# Reading a minibinder's interface with a GIY-YIG nuclease

The starting design is a helical minibinder of 74 residues. Its first two helices rest against a surface made mostly of loops on the target, a GIY-YIG nuclease family protein from a Gammaproteobacteria bacterium.

Target sequence: MPVIGQTTLKGASGQEYPFKVFTSETRLNDFIPGIYAVVKQTAGEDGESTVDEVLFIGTSQNVDVDLQKHGKRNCFEENGFNAICLHRTANNDTHKAVAEDLLGAISPTCN

Starting design: DQARDVFIQLARAARNLLRRVEASGDAGAYRDNLEDAVETIDIVLDEFRKTLTAANKATLRAYKSILQAYLRTI

Predicted structure:
Amino acid sequence: MPVIGQTTLKGASGQEYPFKVFTSETRLNDFIPGIYAVVKQTAGEDGESTVDEVLFIGTSQNVDVDLQKHGKRNCFEENGFNAICLHRTANNDTHKAVAEDLLGAISPTCN
Amino acid sequence: DQARDVFIQLARAARNLLRRVEASGDAGAYRDNLEDAVETIDIVLDEFRKTLTAANKATLRAYKSILQAYLRTI
Repeated sequence: MPVIGQTTLKGASGQEYPFKVFTSETRLNDFIPGIYAVVKQTAGEDGESTVDEVLFIGTSQNVDVDLQKHGKRNCFEENGFNAICLHRTANNDTHKAVAEDLLGAISPTCN
Repeated sequence: DQARDVFIQLARAARNLLRRVEASGDAGAYRDNLEDAVETIDIVLDEFRKTLTAANKATLRAYKSILQAYLRTI
């Protein structure tokens, strides 16, 4: 799973969350849990990724499986997604809290 | 409960990865997968430290040790 960069996304609380950025074609291990964002990004220098548009924010205990059969996949493809951003954590309460905070600040195109 | 479900899924995923690595005879092809599995075990051991049983922690640490042994061969 080649990491192509890193970025941060900011929630409505003002809290910033670090994300590793992967190409849209990347396959992740079985059981990689976290908060994920489907995005259009531009790669910068020193591994910095600039998120140009957030298409979806979700949570999963197995992000790879959820992305392969995602109900919004057509929307992602029509909008030209090129990356998946992942904030790795396994706790479901953290999943809910972080996703709610991010969605309070971000109106993803395909959500 | 959540800790038990997380343990079951992670232990199965680690075992399946190790079977694939062994069958391939090429741990280097799995470097990223091995590194990510170690990281996932560390996350789960930390986040569920108060709710995982001692036996389940020991199992996860044993899988981590095997994964790291493969990484040392690369």

On binder helix 1, Val6, Gln9 and Leu10 gather around target Phe31, while Gln2 hydrogen-bonds to target Asn92. On binder helix 2, Asp36, Glu39, Thr40 and Ile43 surround target Arg88, and Glu47 and Phe48 meet the target stretch from Thr89 to Asn91.

All structures and binding changes here are computed predictions, with no measurement to confirm them. Each round alters the baseline, the best design so far, and changes always refer to binder residues.

## Round 1

Q: What's the verdict on T40E?

A: Favourable: predicted binding improves. Binder Thr40 touches target Phe31 and hydrogen-bonds to Arg88. The longer, negatively charged glutamate forms a salt bridge with that arginine and also reaches target Pro33. Charge pairing probably explains the gain, and T40E joins the baseline.

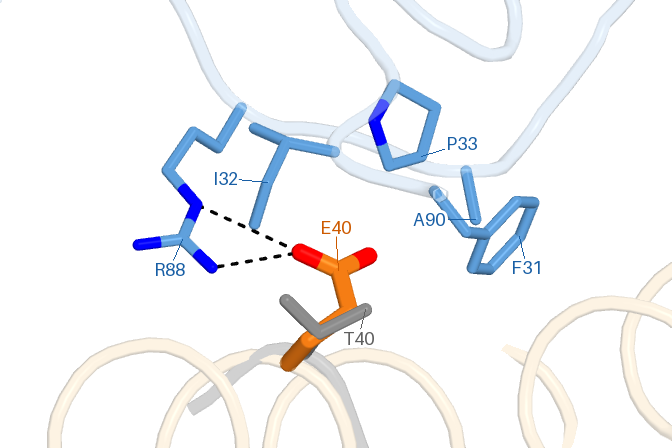
T40E beside target Phe31, Pro33 and Arg88, with the old side chain grey, the new one orange and target residues blue. Here and below, any dashes link polar atoms that lie close in one sampled model; the discussion ignores those that don't recur across predictions.

## Round 2

Q: Do D32S, E39A and E47K together help or harm binding?

A: They harm predicted binding greatly. In the baseline's helix 2, Asp32 touches target Met1, Glu39 pairs with target Lys20 and Arg88, and Glu47 hydrogen-bonds to target Thr89 and Ala90. The variant cannot be placed reliably. Losing these acidic groups may be responsible, but no single change can be blamed.

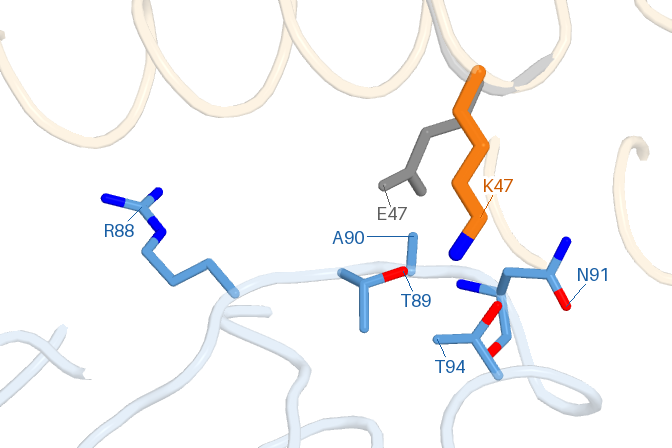
E47K laid onto the earlier design's pose, near target Thr89, Ala90 and Asn91.

## Round 3

Q: Do L10S, A37F and F48L favour or disfavour binding?

A: They strongly disfavour it in the prediction. Binder Leu10 rests against target Phe31, binder Ala37 grazes target Asn29, and binder Phe48 covers target Ala90 and Asn91. No dependable arrangement emerges for the variant, so lost hydrophobic contact and crowding at position 37 remain only possibilities.

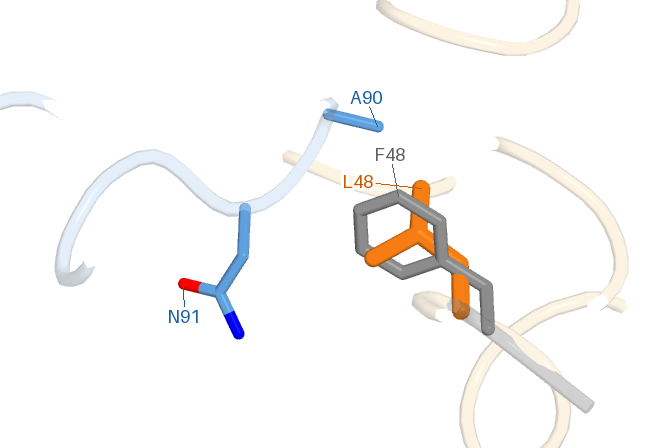
F48L beside target Ala90 and Asn91.

## Round 4

Q: Is the E40M variant better or worse at binding than the baseline?

A: It is predicted to be far worse. Methionine keeps the contact with target Phe31 and Pro33 but cannot form a salt bridge with Arg88. New links from binder Asn16 and Arg20 to target Asp30 do not compensate, which suggests that glutamate's charge matters beyond its length.

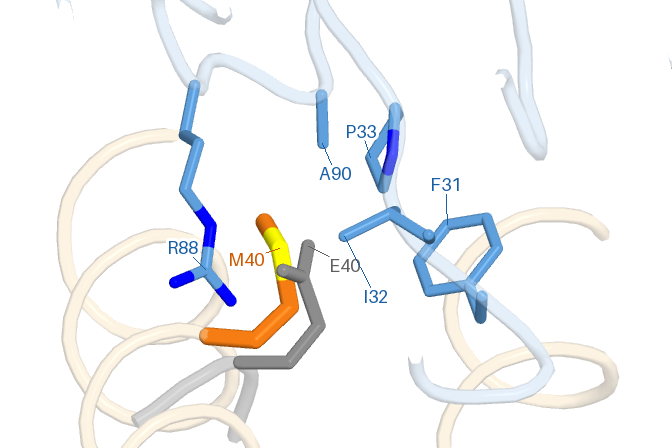
E40M among target Phe31, Pro33 and Arg88.

## Round 5

Q: What's the verdict on Q2Y, V44M and E47L?

A: Unfavourable, with much weaker predicted binding. Binder Gln2 hydrogen-bonds to the backbone of target Asn92, and binder Val44 only brushes target Ala90. Both become bulkier, while leucine cannot reproduce binder Glu47's hydrogen bonds to target Thr89 and Ala90. With no trustworthy placement of the variant, the cause stays open.

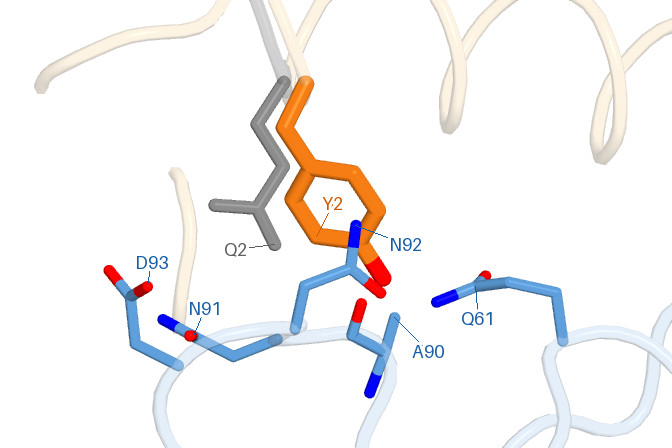
Q2Y laid onto the earlier design's pose, near target Asn91, Asn92 and Asp93.

## Round 6

Q: Put plainly, do Q2H, E40M and A62S help or harm?

A: They do considerable harm to modelled binding. Binder His2 preserves the hydrogen bond to target Asn92, and position 62, on helix 3, has no lasting target contact before or after. Binder Met40 again lacks the salt bridge to target Arg88, making it the likeliest cause given round 4.

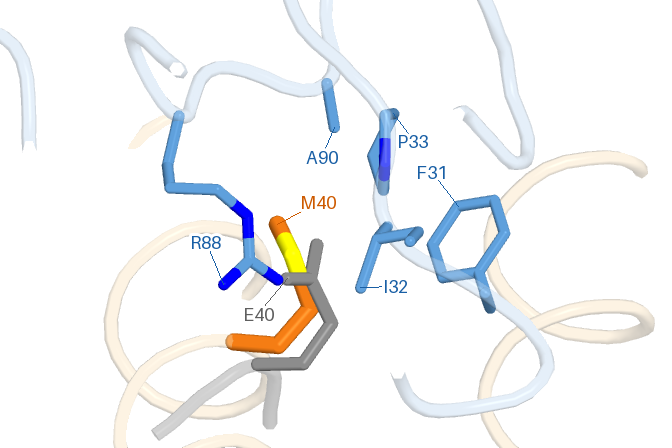
E40M with target Phe31, Ile32, Pro33 and Arg88.

## Round 7

Q: Does A13E favour or disfavour binding?

A: It is predicted to disfavour binding strongly. Ala13, on binder helix 1, sits against target Asp30. Glutamate brings a like charge close to that aspartate and touches target Phe31, while binder Val6, Gln9 and Leu10 lose their hold on the ring. Repulsion, added bulk or both could be responsible.

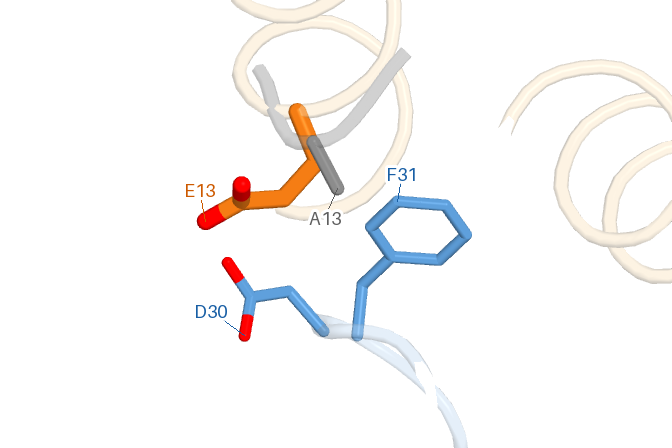
A13E beside target Asp30 and Phe31.

## Round 8

Q: Does the A13N variant bind better or worse than the baseline?

A: Far worse, by prediction. Asparagine also touches target Phe31, giving up alanine's contact with target Asp30, and binder Val6 and Leu10 again leave the ring. Asparagine is neutral, so repulsion cannot explain both rounds. Limited room at position 13 fits better.

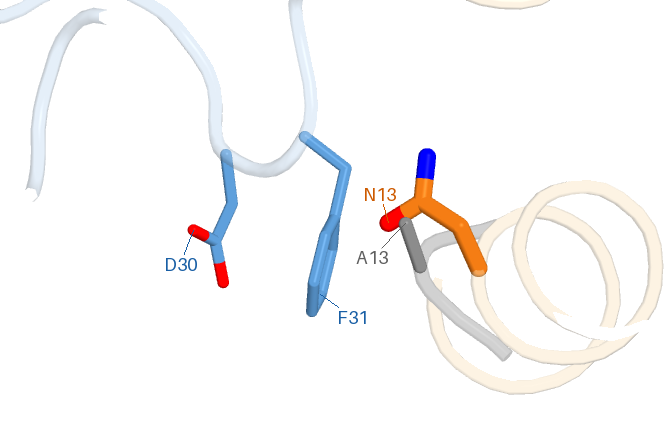
A13N beside target Asp30 and Phe31.

## Round 9

Q: What's the verdict on D36M?

A: Favourable: computed binding improves. Asp36, on binder helix 2, hydrogen-bonds to target Met1 and forms a salt bridge with Arg88. Methionine gives up both bonds but lies against target Met1, Leu28, Asn29 and Ile32, and its backbone still bonds to Arg88. Covering this partly hydrophobic patch apparently outweighs the lost charge pair. D36M is carried forward.

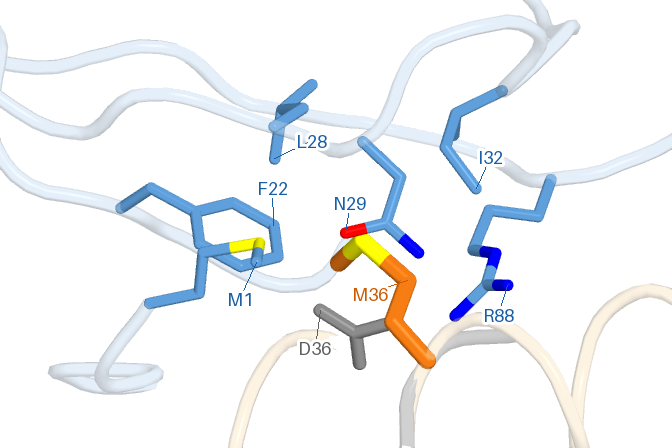
D36M among target Met1, Leu28, Asn29, Ile32 and Arg88.

## Round 10

Q: Does E40I help or harm binding?

A: It harms predicted binding severely. Isoleucine touches target Phe31 as well as Ile32 and Pro33, but target Arg88 loses its salt bridge to this position and its hydrogen bond to the backbone of binder Met36. Trading charge for hydrophobic contact seems to suit position 36 but not position 40, one helical turn away.

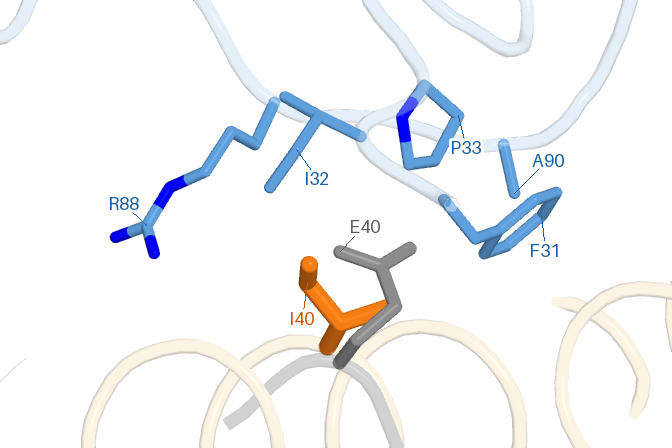
E40I among target Phe31, Ile32, Pro33 and Arg88.

## Round 11

Q: Do Q9N, D32F and A37D favour or disfavour binding?

A: They favour it in the prediction. At binder position 32, aspartate's contact with target Met1 gives way to an aromatic ring against target Pro2, Phe22 and Thr26. Binder Asp37 hydrogen-bonds to target Asn29, which alanine scarcely reaches. Binder Asn9 stays on target Phe31, although binder Val6 and Leu10 come away. The new packing and hydrogen bond may both contribute, but neither is tested alone. All three changes enter the baseline.

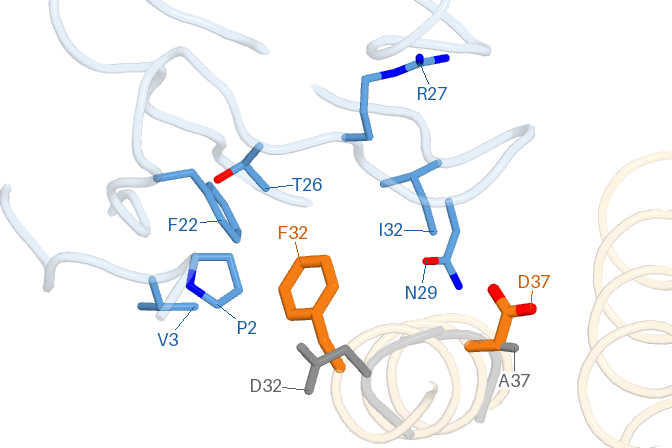
D32F and A37D with target Pro2, Phe22, Thr26 and Asn29.

## Round 12

Q: With F32L, E39M and E40M, is binding better or worse than the baseline's?

A: It is expected to be far worse. Binder Leu32 keeps target Pro2 but loses Phe22 and Thr26. The methionines still touch the target, yet the salt bridges to its Lys20 and Arg88 disappear. E40M is already costly alone, so the other changes' share is unclear.

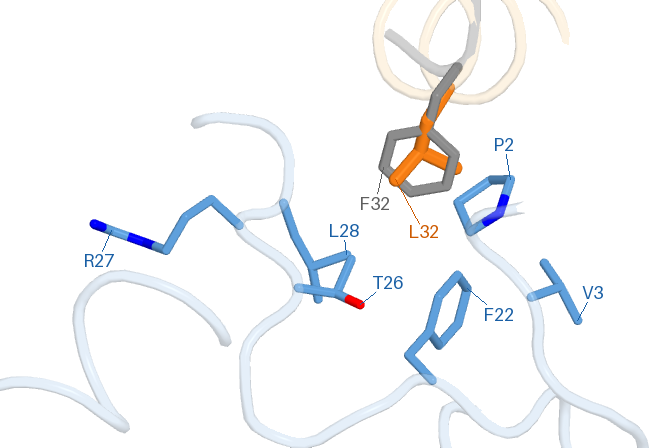
F32L beside target Pro2, Phe22 and Thr26.

## Round 13

Q: What's the verdict on N9L, M36Q and D37A?

A: Unfavourable, with weaker modelled binding. Binder Leu9 still meets target Phe31. Binder Gln36 gains hydrogen bonds to target Asn29 but loses methionine's contact with target Phe22 and Ile32, while binder Ala37 surrenders the aspartate's bond to Asn29. This fits a hydrophobic preference at position 36 without isolating it.

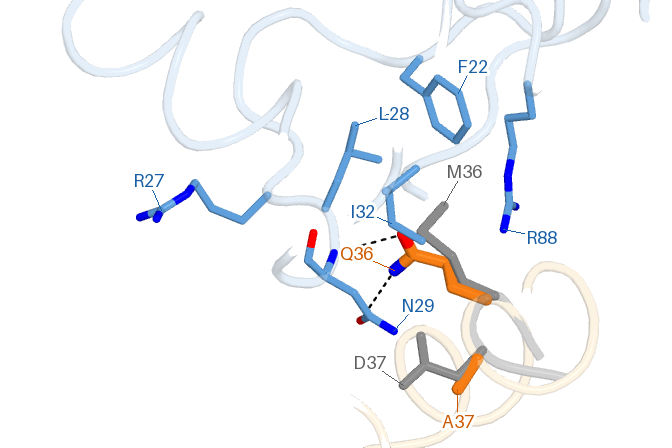
M36Q and D37A with target Phe22, Leu28, Asn29 and Ile32.

## Round 14

Q: Put plainly, does I43Y help or harm?

A: It greatly harms predicted binding. Ile43, on binder helix 2, leans on target Arg88. Tyrosine adds a hydrogen bond to that residue's backbone and reaches target Thr89 and Ala90. However, binder Gln2 loses target Asn92, and binder Met36 loses its backbone bond to target Arg88. The larger ring may gain local contact by unseating the rest of the interface.

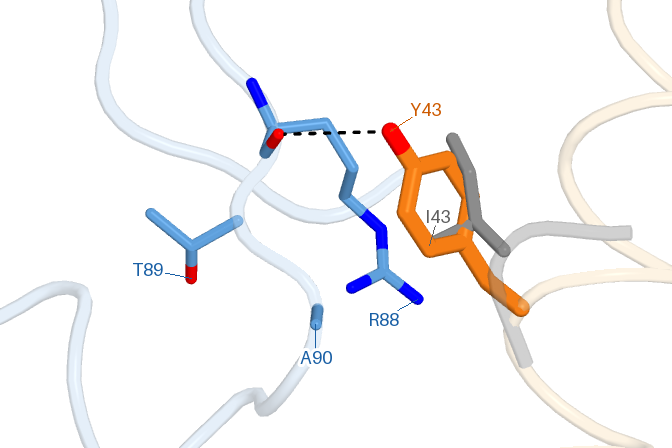
I43Y beside target Arg88, Thr89 and Ala90.

## Round 15

Q: Do N9Q, M36D and E40T favour or disfavour binding?

A: They strongly disfavour computed binding. These changes restore starting residues, replacing binder Asn9 beside target Phe31, the hydrophobic Met36 and the salt-bridging Glu40. The variant's position on the target is uncertain, but undoing the gains of rounds 1 and 9 is a plausible cause.

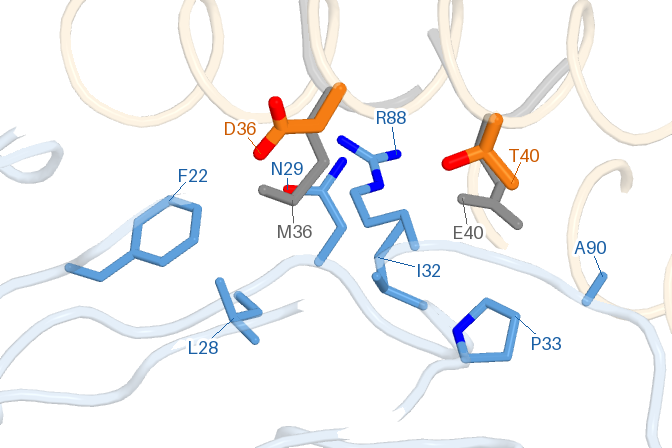
M36D and E40T laid onto the earlier design's pose, near target Leu28, Ile32, Pro33 and Arg88.

## Round 16

Q: Is the variant with N9Q, F32D and E40N better or worse at binding than the baseline?

A: It is predicted to be worse. Binder Gln9 keeps target Phe31, but binder Asp32 returns to target Met1, leaving Pro2, Phe22 and Thr26. Binder Asn40 exchanges the salt bridge with target Arg88 for a hydrogen bond to the backbone of Phe31. The contacts do not settle why this setback is milder than others involving position 40.

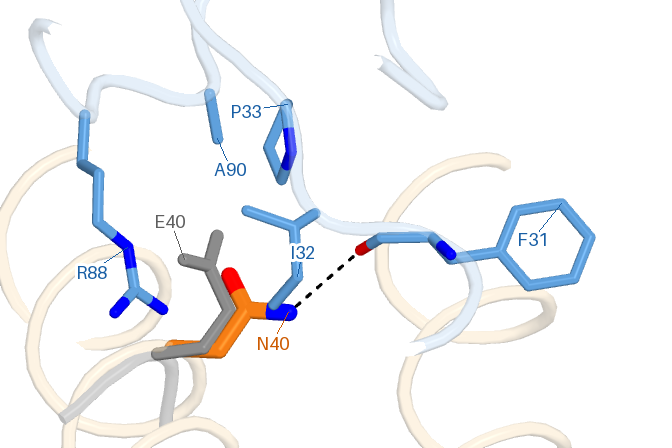
E40N among target Phe31, Ile32 and Arg88.

## What the predictions favour

The best design is the baseline from round 11, carrying Q9N, D32F, D36M, A37D and T40E. It is predicted to bind far better than the start, and its interface is modelled with confidence.

Final design: DQARDVFINLARAARNLLRRVEASGDAGAYRFNLEMDVEEIDIVLDEFRKTLTAANKATLRAYKSILQAYLRTI

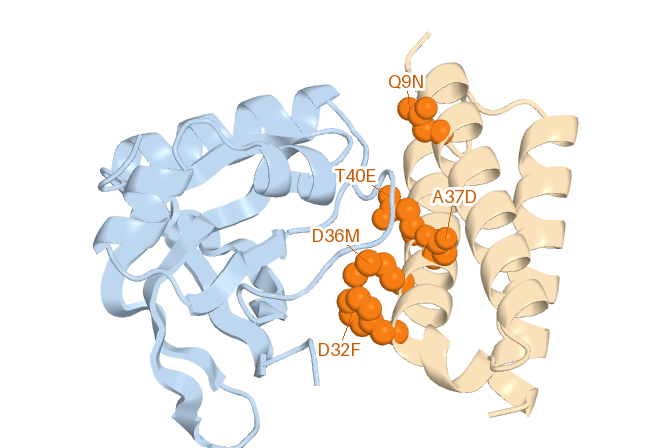
The whole final complex, with the target pale blue, the binder pale orange and side chains that differ from the start as orange spheres.

Binder helix 2 carries most of the interface. Single changes give the clearest evidence: the predictions favour glutamate at position 40, paired with target Arg88, and methionine at 36, against target Leu28 and Ile32. Combined changes lend less direct support to an aromatic ring at 32, a hydrogen-bonding aspartate at 37, and glutamates at 39 and 47.

On helix 1, the predictions favour a small alanine at 13, and the best design keeps polar Gln2 at target Asn92 and Asn9 at target Phe31. They argue against larger side chains at 13, a bulky tyrosine in place of Ile43, and hydrophobic replacements for Glu40, even when these add contacts.